# Review of antibody Fv designs against a Desulfurellales cytoplasmic protein

A loop lysine stood out on this site, ringed in the starting model by serine, tyrosine and aspartate from the antibody's light chain. The target was a cytoplasmic protein from Desulfurellales, possibly a single domain of it. All structures and binding effects here were computed predictions, not measurements.

Target sequence: MKTLFYVLKDPSNTMDYYHLFLNVKDLRKKNYDVKIILEGYATSVVQKMSDKNHPLNAAYEDIKGSIVAVCKGCAIATKSLEAAEAQGLPVIGNLDNHVALEPFIKDGYNIIVF

Starting Fv: VH: EVQLQESGPSLVKPSQTLSLTCSVTGDSSTSNGLSWIRKFPGNKLEYMGYINSDGSTNYHPSLKSRISITRDTSKNQHYLQLSSVTTEDTATYYCANRALIYWGEGTLVTVSA VL: DIVLTQSPATLSVTPGDSVSLSCRASQSIESKLHWYQQKSHESPRLLIKYASDLESGIPSRFSGSGSGTDFTLSINSVETEDFGMYFCQQRKKMPLTFGGGTKLEIK

Predicted starting complex, target first:
Amino acid sequence: MKTLFYVLKDPSNTMDYYHLFLNVKDLRKKNYDVKIILEGYATSVVQKMSDKNHPLNAAYEDIKGSIVAVCKGCAIATKSLEAAEAQGLPVIGNLDNHVALEPFIKDGYNIIVF
Amino acid sequence: EVQLQESGPSLVKPSQTLSLTCSVTGDSSTSNGLSWIRKFPGNKLEYMGYINSDGSTNYHPSLKSRISITRDTSKNQHYLQLSSVTTEDTATYYCANRALIYWGEGTLVTVSA
Amino acid sequence: DIVLTQSPATLSVTPGDSVSLSCRASQSIESKLHWYQQKSHESPRLLIKYASDLESGIPSRFSGSGSGTDFTLSINSVETEDFGMYFCQQRKKMPLTFGGGTKLEIK
């Protein structure tokens, strides 16, 4: 019961993110091992949705513990690196400043791309 | 559940290097990295810095020239070194996760001639 | 560095009193302020995250409010187990910083 969400969508897609967060919360409640990787433009989620005025802030905070990687290279490009660090999120750059997927494949995660 | 424990000498002489170990037991701690915090006499807390799960570090600017945070992933241990200590480095030293939810018990280190 | 100034430094109260502790930031930190309790011989314990969000397992007599630069921790009907140190901490910018603390003591 190992699920990895490989998340790429720009955070302006708030309806998509709402559904993502609902499913992450539900799977965690049902004792799935659920992990999230933020890549590309999705790295700016940590900056934008950490604002309490953001409509998805509460949902983001509920699932933040499932985030196992914020891509370092992409976070620099989206100016989200400091926000990720200040929140104590794992900033990962083990593949040329980006996140390697092979360790999760080797560990048997079902990978869902969003 | 995660358990954290600091260990090392309780007395260090001025100009020497303070060296501490944080041992992590229980659930895996490797995904989020580890922080070091100290509490001075007078109850002032200072966030010293962290090591990320990929081994990269971020240090408080005032400590950057003297601090080293490292890890041994095979032993689930993290290390703090602070060089050229003075009596002003006397404090209780804590390790904690990056979110600062799980803290070790703390260890008092006194710097005295 | 963002400086957090806590007041008062010491607050002497009788169990059953309600109290408020102040934390002021040197610049806006939005709502990115946490409150910690530290009793004698214990490690810090997270009470409130993001100015107002009660941490799981923390009694409802604790509450937090504020945003920007001015923040308050309130304890409704202080219990004997509540005496100790209280620290605010900001998570807006690195390095993370703490306030100087407020000691809550029995009168």
């Amino acid at each position: 019961m190992k699920t990895l969400f490989y998340v790429l969508k720009d955070p302006s897609n708030t309806m998509d993110y709402y559904h993502l967060f609902l499913n992450v919360k539900d799977l965690r409640k049902k004792n799935y091992d659920v992990k999230i990787i933020l890549e590309g433009y999705a790295t700016s989620v940590v900056q934008k949705m950490s604002d309490k005025n953001h409509p998805l802030n509460a949902a983001y905070e509920d699932i933040k513990g499932s985030i196992v990687a914020v891509c370092k290279g992409c976070a620099i490009a989206t100016k989200s690196l400091e926000a990720a660090e200040a929140q104590g999120l794992p900033v990962i750059g083990n593949l040329d400043n980006h996140v390697a997927l092979e360790p999760f494949i080797k560990d048997g995660y079902n990978i869902i791309v969003f | 559940e995660v358990q954290l424990q600091e260990s090392g000498p309780s007395l260090v002489k001025p100009s020497q290097t303070l060296s501490l170990t944080c041992s992590v037991t229980g659930d895996s701690s490797t995904s989020n990295g580890l922080s070091w915090i100290r509490k001075f006499p007078g109850n002032k807390l200072e966030y010293m810095g962290y090591i990320n799960s990929d081994g990269s570090t971020n240090y408080h600017p005032s400590l950057k020239s003297r601090i080293s945070i490292t890890r041994d992933t095979s032993k689930n241990q993290h290390y703090l070194q602070l060089s050229s200590v003075t009596t002003e480095d006397t404090a209780t030293y804590y390790c904690a996760n990056r979110a600062l939810i799980y803290w070790g018990e703390g260890t008092l280190v006194t710097v005295s001639a | 560095d963002i400086v957090l100034t806590q007041s008062p430094a010491t607050l002497s109260v009788t169990p059953g009193d309600s109290v408020s502790l102040s934390c002021r930031a040197s610049q806006s930190i939005e709502s990115k302020l946490h409150w910690y309790q530290q009793k004698s011989h214990e490690s810090p314990r997270l009470l409130i995250k993001y100015a107002s969000d009660l941490e799981s397992g923390i009694p409802s007599r604790f509450s937090g409010s504020g945003s920007g630069t001015d923040f308050t921790l309130s304890i409704n009907s202080v219990e004997t187990e509540d005496f100790g140190m209280y620290f605010c901490q900001q998570r807006k910018k690195m390095p993370l910083t703490f306030g100087g603390g407020t000691k809550l003591e029995i009168k």

Numbering is sequential along each chain. Antibody residues are marked heavy or light; unmarked residues belong to the target.

At the start, the light chain met Ser50 and Lys52, helical Glu61 and Lys64, and the helix end from Glu82 to Gln87. The heavy chain reached Glu85, Gly88 and the Val91 backbone. Each candidate was built on the best design so far, the working design, and compared with it.

Candidate 1. Heavy Ala99Arg + light Ser52Asp raised predicted affinity. In CDR-H3, heavy Ala99 had made no steady contact, whereas the longer arginine lay against Lys64 and Gly88. In CDR-L2, light Asp52 turned a hydrogen bond with Lys52 into a salt bridge, and elsewhere heavy Asp54 met Ile92. Added reach and charge pairing could both have helped, and both edits were kept.

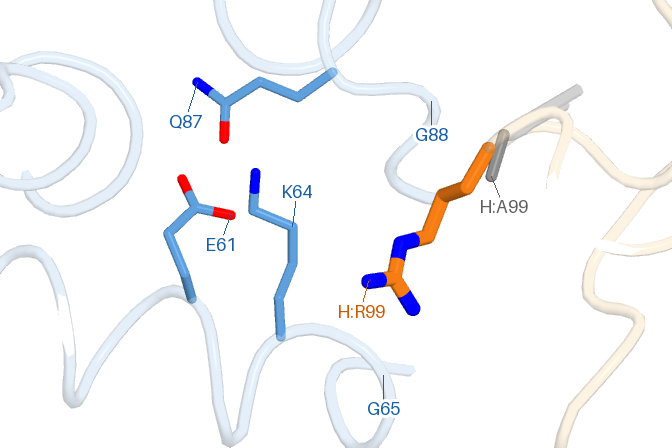
Heavy Ala99Arg near target Lys64 and Gly88, with the old side chain gray, the new one orange and target residues blue. Dashes in these pictures mark polar contacts in a single prediction; the text counts only contacts that most of the models share.

Candidate 2. For modelled binding, heavy Ser29Met + heavy Ser53Tyr was beneficial. Heavy Ser53 in CDR-H2 had only grazed Ile92, but the tyrosine covered Val68, Ile92 and Phe104, a hydrophobic patch suited to a broad ring. Heavy Asn52 also settled against Pro90 and Ile92, and heavy Asp54 against Asn94. Heavy position 29 made no steady contact either way, so the tyrosine was the likelier cause, though it was not tested alone. Both edits were carried forward.

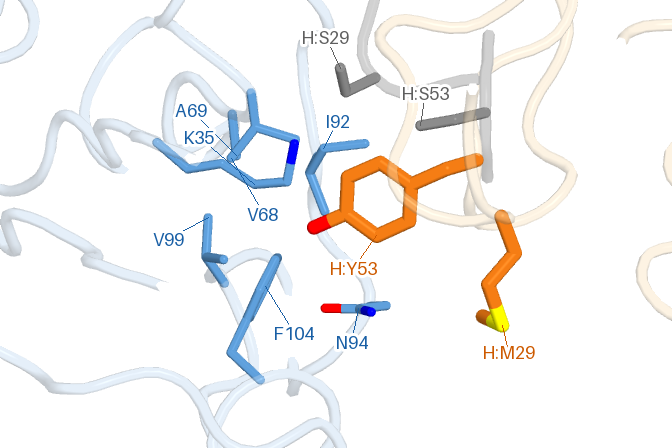
Heavy Ser53Tyr and Ser29Met with target Val68, Ile92 and Phe104.

Candidate 3. Introduced into the working design, heavy Arg99Leu + light Arg91Met produced a large predicted loss in binding. Heavy Leu99 kept Lys64 but lost Gly88. Light Met91 in CDR-L3 rested on Gln87 without the arginine's hydrogen bond to the Ala86 backbone. Exposed carbonyls at a helix end favor hydrogen-bond donors, which may explain why a nonpolar replacement suited it poorly. Neither edit was kept.

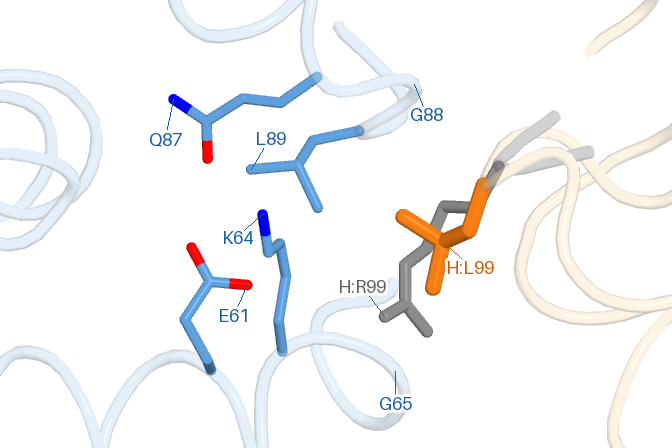
Heavy Arg99Leu beside target Lys64 and Gly88.

Candidate 4. Heavy Asp54Tyr + light Asp52Asn + light Leu96Met sent predicted affinity sharply down, and the complex could not be modelled reliably. The edits removed the charge that light Asp52 paired with Lys52, enlarged the heavy residue against Ile92 and Asn94, and altered the light residue against Ala86. Lost charge or crowding might have been responsible. The working design stayed unchanged.

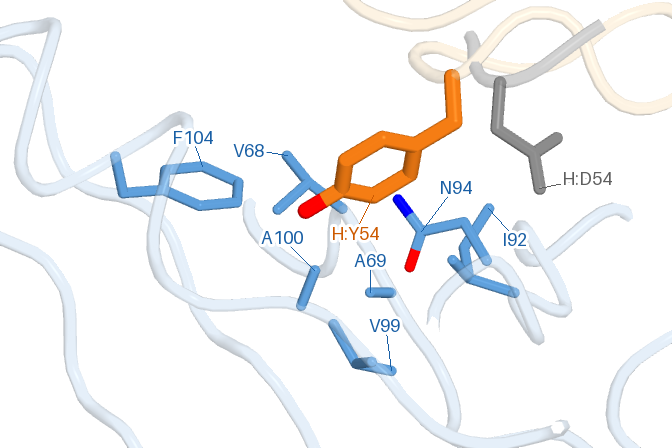
Heavy Asp54Tyr near target Ile92 and Asn94.

Candidate 5. As far as predicted binding went, light Ser31Asp + light Lys32Arg was beneficial. In CDR-L1, light Lys32 had by now only brushed Ser50, while arginine, with more donors, hydrogen-bonded to its side chain and backbone. Light Asp31 lay against Lys52 as the serine had, presumably adding a favorable charge. Light Met94 lost contact with Ala86, but the pair joined the working design.

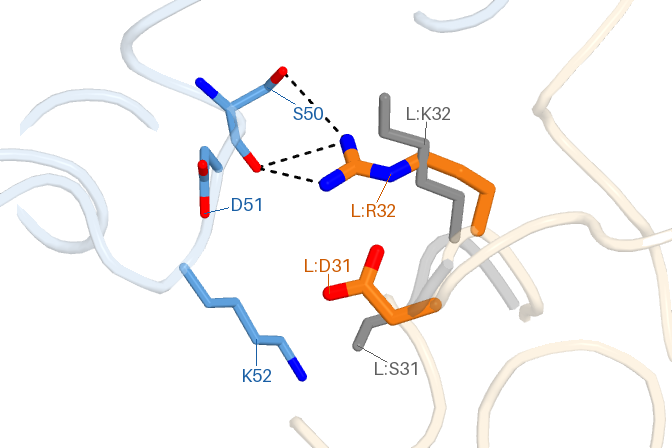
Light Lys32Arg and Ser31Asp beside target Ser50, Asp51 and Lys52.

Candidate 6. Light Arg91Asn + light Met94Asn brought a large loss in computed binding. Light Asn91 kept the backbone hydrogen bond to Ala86 but not that to Gln87. Light Asn94 traded packing against Glu85 for a hydrogen bond, while heavy Tyr50 lost its own bond to that glutamate. Heavy Arg99 also sat close to the like-charged Lys64. The new bond apparently could not repay these costs, and the pair was dropped.

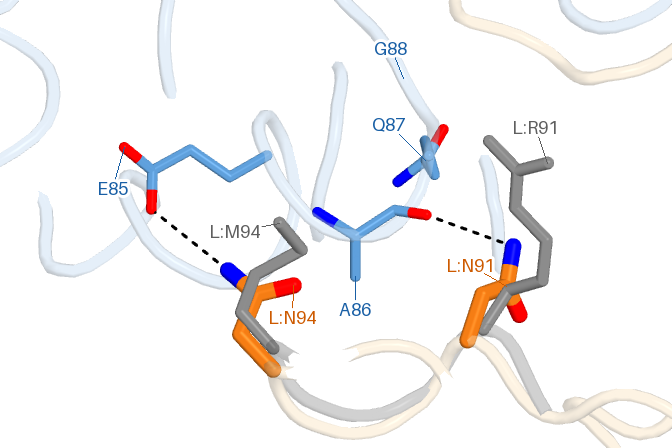
Light Arg91Asn and Met94Asn beside target Glu85, Ala86 and Gln87.

Candidate 7. With heavy Asn32Pro + heavy Gly33Arg, predicted affinity fell steeply, and no dependable binding geometry emerged. In CDR-H1, heavy Asn32 had skimmed Gly65, Ile67 and Pro90, and heavy Gly33 had made no steady contact. Proline restricts the backbone and arginine adds bulk and charge, which the surroundings as they stood may not have accommodated. The pair was set aside.

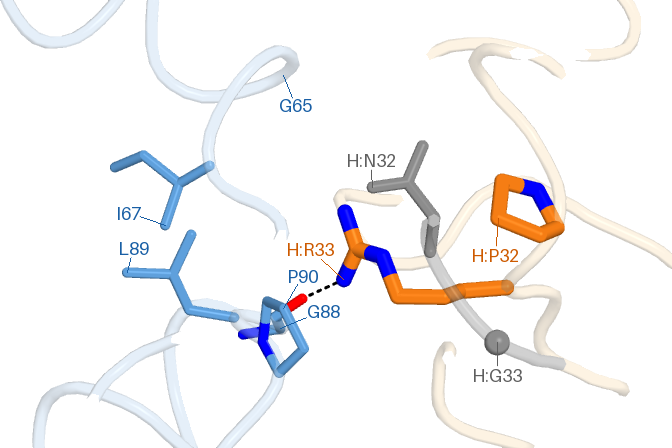
Heavy Gly33Arg and Asn32Pro near target Gly65, Ile67 and Pro90.

Candidate 8. For modelled binding, heavy Tyr50Met + heavy Tyr53Val was strongly detrimental, leaving the Fv's placement uncertain. Methionine lacked the hydroxyl with which heavy Tyr50 had bonded to Glu85. Valine was probably too short to span Val68, Ile92 and Phe104 as heavy Tyr53 had. Both tyrosines stayed.

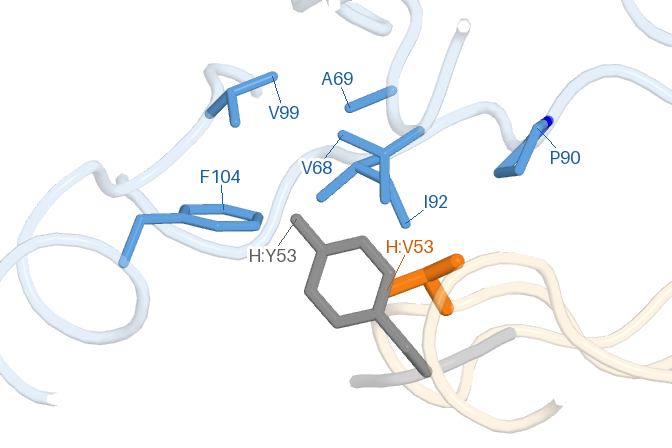
Heavy Tyr53Val, overlaid on the earlier design's pose, with target Val68, Ile92 and Phe104.

Candidate 9. Put into the working design, heavy Tyr53Ile + light Lys92Tyr caused a large predicted loss. Heavy Ile53 held Ile92 but gave up Val68 and Phe104, suggesting that the patch needed breadth as well as hydrophobicity. Light position 92 remained marginal to Glu82 and Ala86. Heavy Asn52 lost its packing, and light Lys93 left Glu82. Despite new hydrogen bonds from heavy Arg98 to the Glu85 backbone and light Tyr50 to Glu61, the edits were discarded.

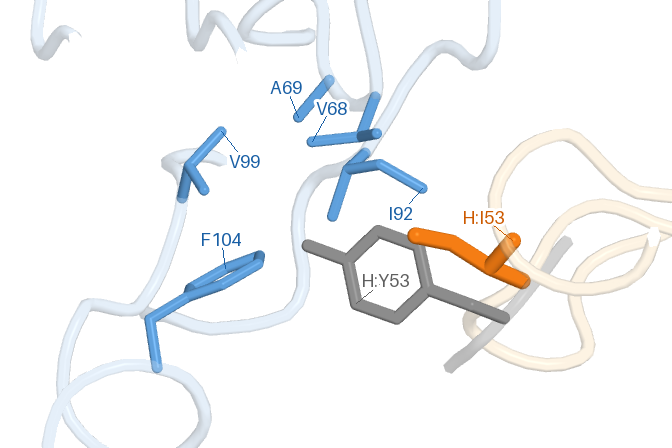
Heavy Tyr53Ile with target Val68, Ile92 and Phe104.

Candidate 10. Heavy Thr30Ile + heavy Asn52Ser lowered predicted affinity markedly. Heavy Asn52 had fitted against Pro90 and Ile92 and hydrogen-bonded to the Val91 backbone; the shorter serine hardly reached that loop, a plausible cause. Heavy position 30 merely swapped a faint contact with Lys35 for one with Val68. Heavy Arg98 gained bonds to the Glu85 and Leu89 backbones, yet neither edit was kept.

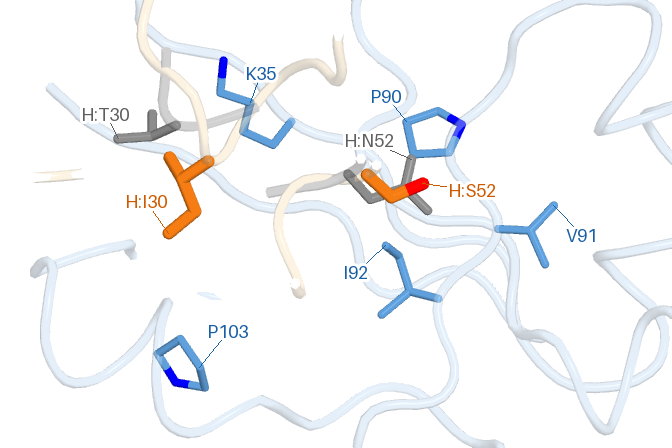
Heavy Asn52Ser and Thr30Ile with target Lys35, Pro90, Val91 and Ile92.

Candidate 11. As far as computed binding went, heavy Asn32Pro + heavy Gly33Arg + heavy Arg98Gly was beneficial. Heavy Pro32 nestled against Val68 and Pro90. Heavy Arg33 took over heavy Arg98's salt bridge to Glu85 and contact with Gly88, and also lay on Pro90 and hydrogen-bonded to the Leu89 backbone. Heavy Gly98 scarcely met Gly88, and heavy Arg99 lost it. Only heavy Arg98Gly separated this candidate from candidate 7, suggesting that the two arginines had competed for one space. All three edits were adopted.

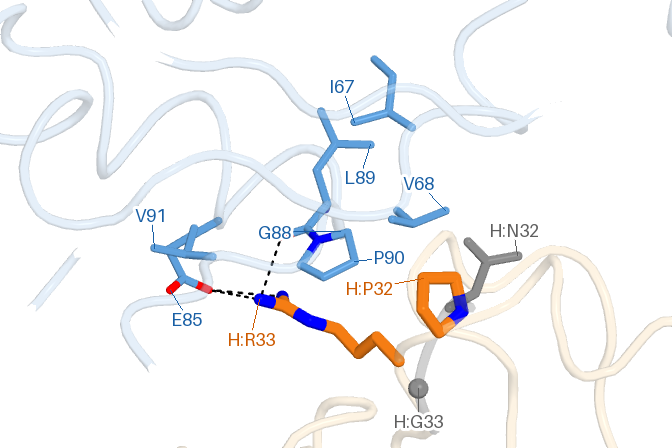
Heavy Asn32Pro and Gly33Arg with target Val68, Glu85, Leu89 and Pro90.

Candidate 12. Heavy Arg33Val + heavy Asp54Asn + light Arg91Val produced a large loss in modelled binding. Heavy Val33 retained only Pro90, giving up the Glu85 salt bridge and Leu89 bond. Light Val91 could not bond to the Ala86 and Gln87 backbones, and heavy Asn54 loosened from Ile92 and Asn94. Heavy Pro32, Tyr50 and Arg99 also lost packing. A new bond from heavy Asn58 to Glu85 apparently fell short of compensating, and the edits were dropped.

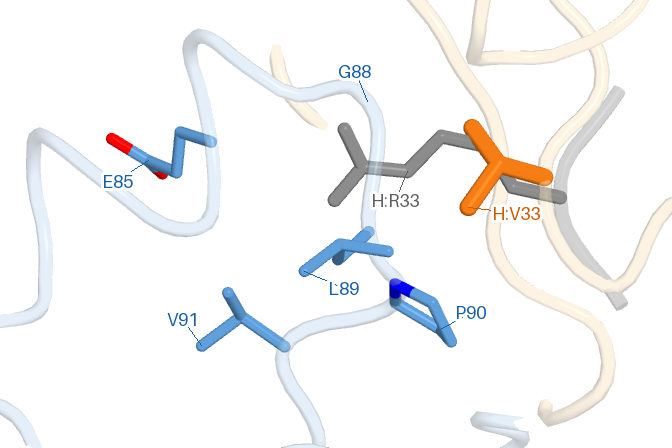
Heavy Arg33Val beside target Glu85, Leu89 and Pro90.

Candidate 13. Predicted affinity dropped sharply with heavy Pro32Asn + heavy Tyr53Ser + heavy Gly98Arg, and the model found no trustworthy complex. These reversions removed the proline against Val68 and Pro90 and the ring over the hydrophobic patch. They also restored heavy Arg98 alongside heavy Arg33, as in candidate 7, so competition may again have contributed. None was kept.

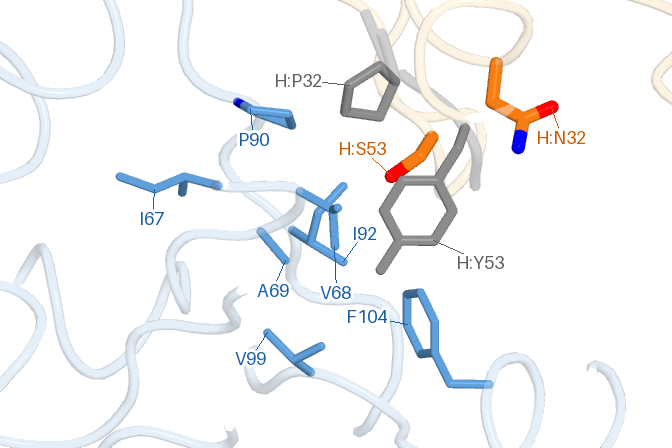
Heavy Tyr53Ser and Pro32Asn, overlaid on the earlier design's pose, with target Val68, Pro90, Ile92 and Phe104.

Candidate 14. For predicted binding, heavy Asn52Gly + heavy Ser56Tyr + light Leu96Tyr was highly detrimental, with no reliable docking. Glycine removed the heavy side chain that had fitted Pro90, Val91 and Ile92. The tyrosines added bulk where heavy Ser56 and light Leu96 had lightly touched Val91 and Ala86, respectively. The effects could not be separated, and the working design stood.

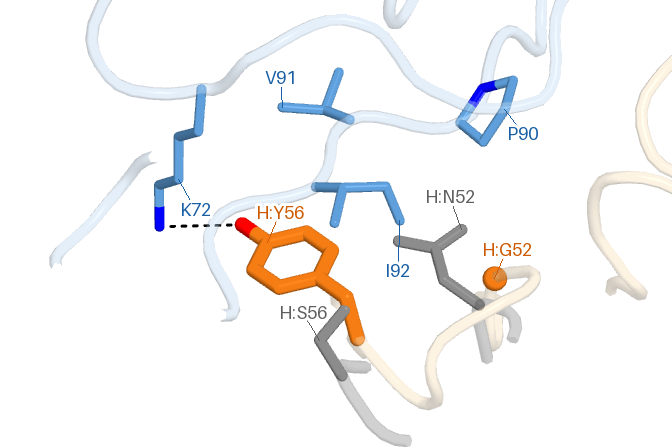
Heavy Asn52Gly and Ser56Tyr near target Pro90, Val91 and Ile92.

Candidate 15. Added to the working design, heavy Ser56Leu + light Arg91Gly + light Leu96Glu gave a large computed loss and an unresolved binding mode. Light Gly91 had no side chain to bond with the Ala86 and Gln87 backbones, and light Glu96 probably brought unwelcome negative charge near that helix end. Heavy Leu56 replaced a residue only marginally touching Val91. These edits were discarded.

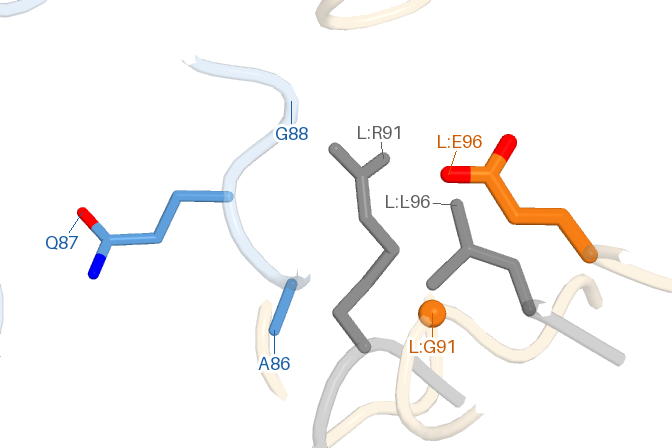
Light Arg91Gly and Leu96Glu near target Ala86, Gln87 and Gly88.

Candidate 11 was the best overall, with a confidently modelled interface and far better predicted binding than the start. It carried heavy Ser29Met + Asn32Pro + Gly33Arg + Ser53Tyr + Arg98Gly + Ala99Arg and light Ser31Asp + Lys32Arg + Ser52Asp.

Final Fv: VH: EVQLQESGPSLVKPSQTLSLTCSVTGDSMTSPRLSWIRKFPGNKLEYMGYINYDGSTNYHPSLKSRISITRDTSKNQHYLQLSSVTTEDTATYYCANGRLIYWGEGTLVTVSA VL: DIVLTQSPATLSVTPGDSVSLSCRASQSIEDRLHWYQQKSHESPRLLIKYADDLESGIPSRFSGSGSGTDFTLSINSVETEDFGMYFCQQRKKMPLTFGGGTKLEIK

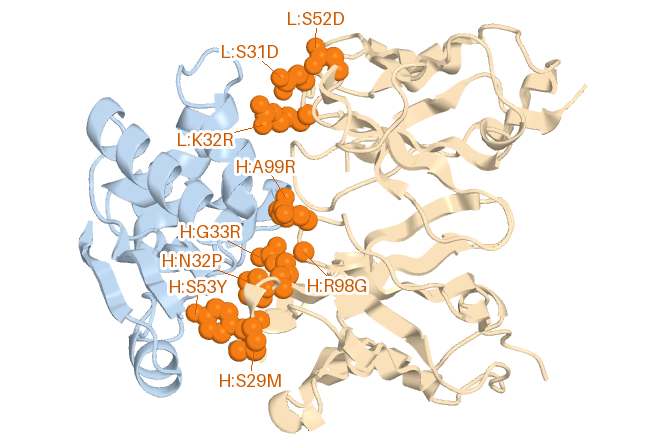
The whole final complex, with the target pale blue, the Fv pale orange and side chains that differ from the start as orange spheres.

Although edits always came in groups, the predictions favored a consistent pattern. Lys52 suited acidic partners, forming salt bridges with light Asp31, Asp52 and Asp53 in the final model, while Ser50 suited the donors of light Arg32. Light Tyr50 bonded to Glu61 and Lys64, with heavy Arg99 against the latter. The Glu85 to Gln87 helix end favored long donors: heavy Arg33 and Tyr50 for the glutamate, and light Arg91 for the backbone. Val68, Ile92 and Phe104 favored a broad aromatic at heavy 53, with heavy Pro32 and Asn52 fitting around Pro90 and Val91.

The predictions argued against shrinking heavy Tyr53 or Asn52, replacing light Arg91, and placing arginines at both heavy 33 and 98. Near Glu85, they favored one heavy-chain arginine with room to reach it.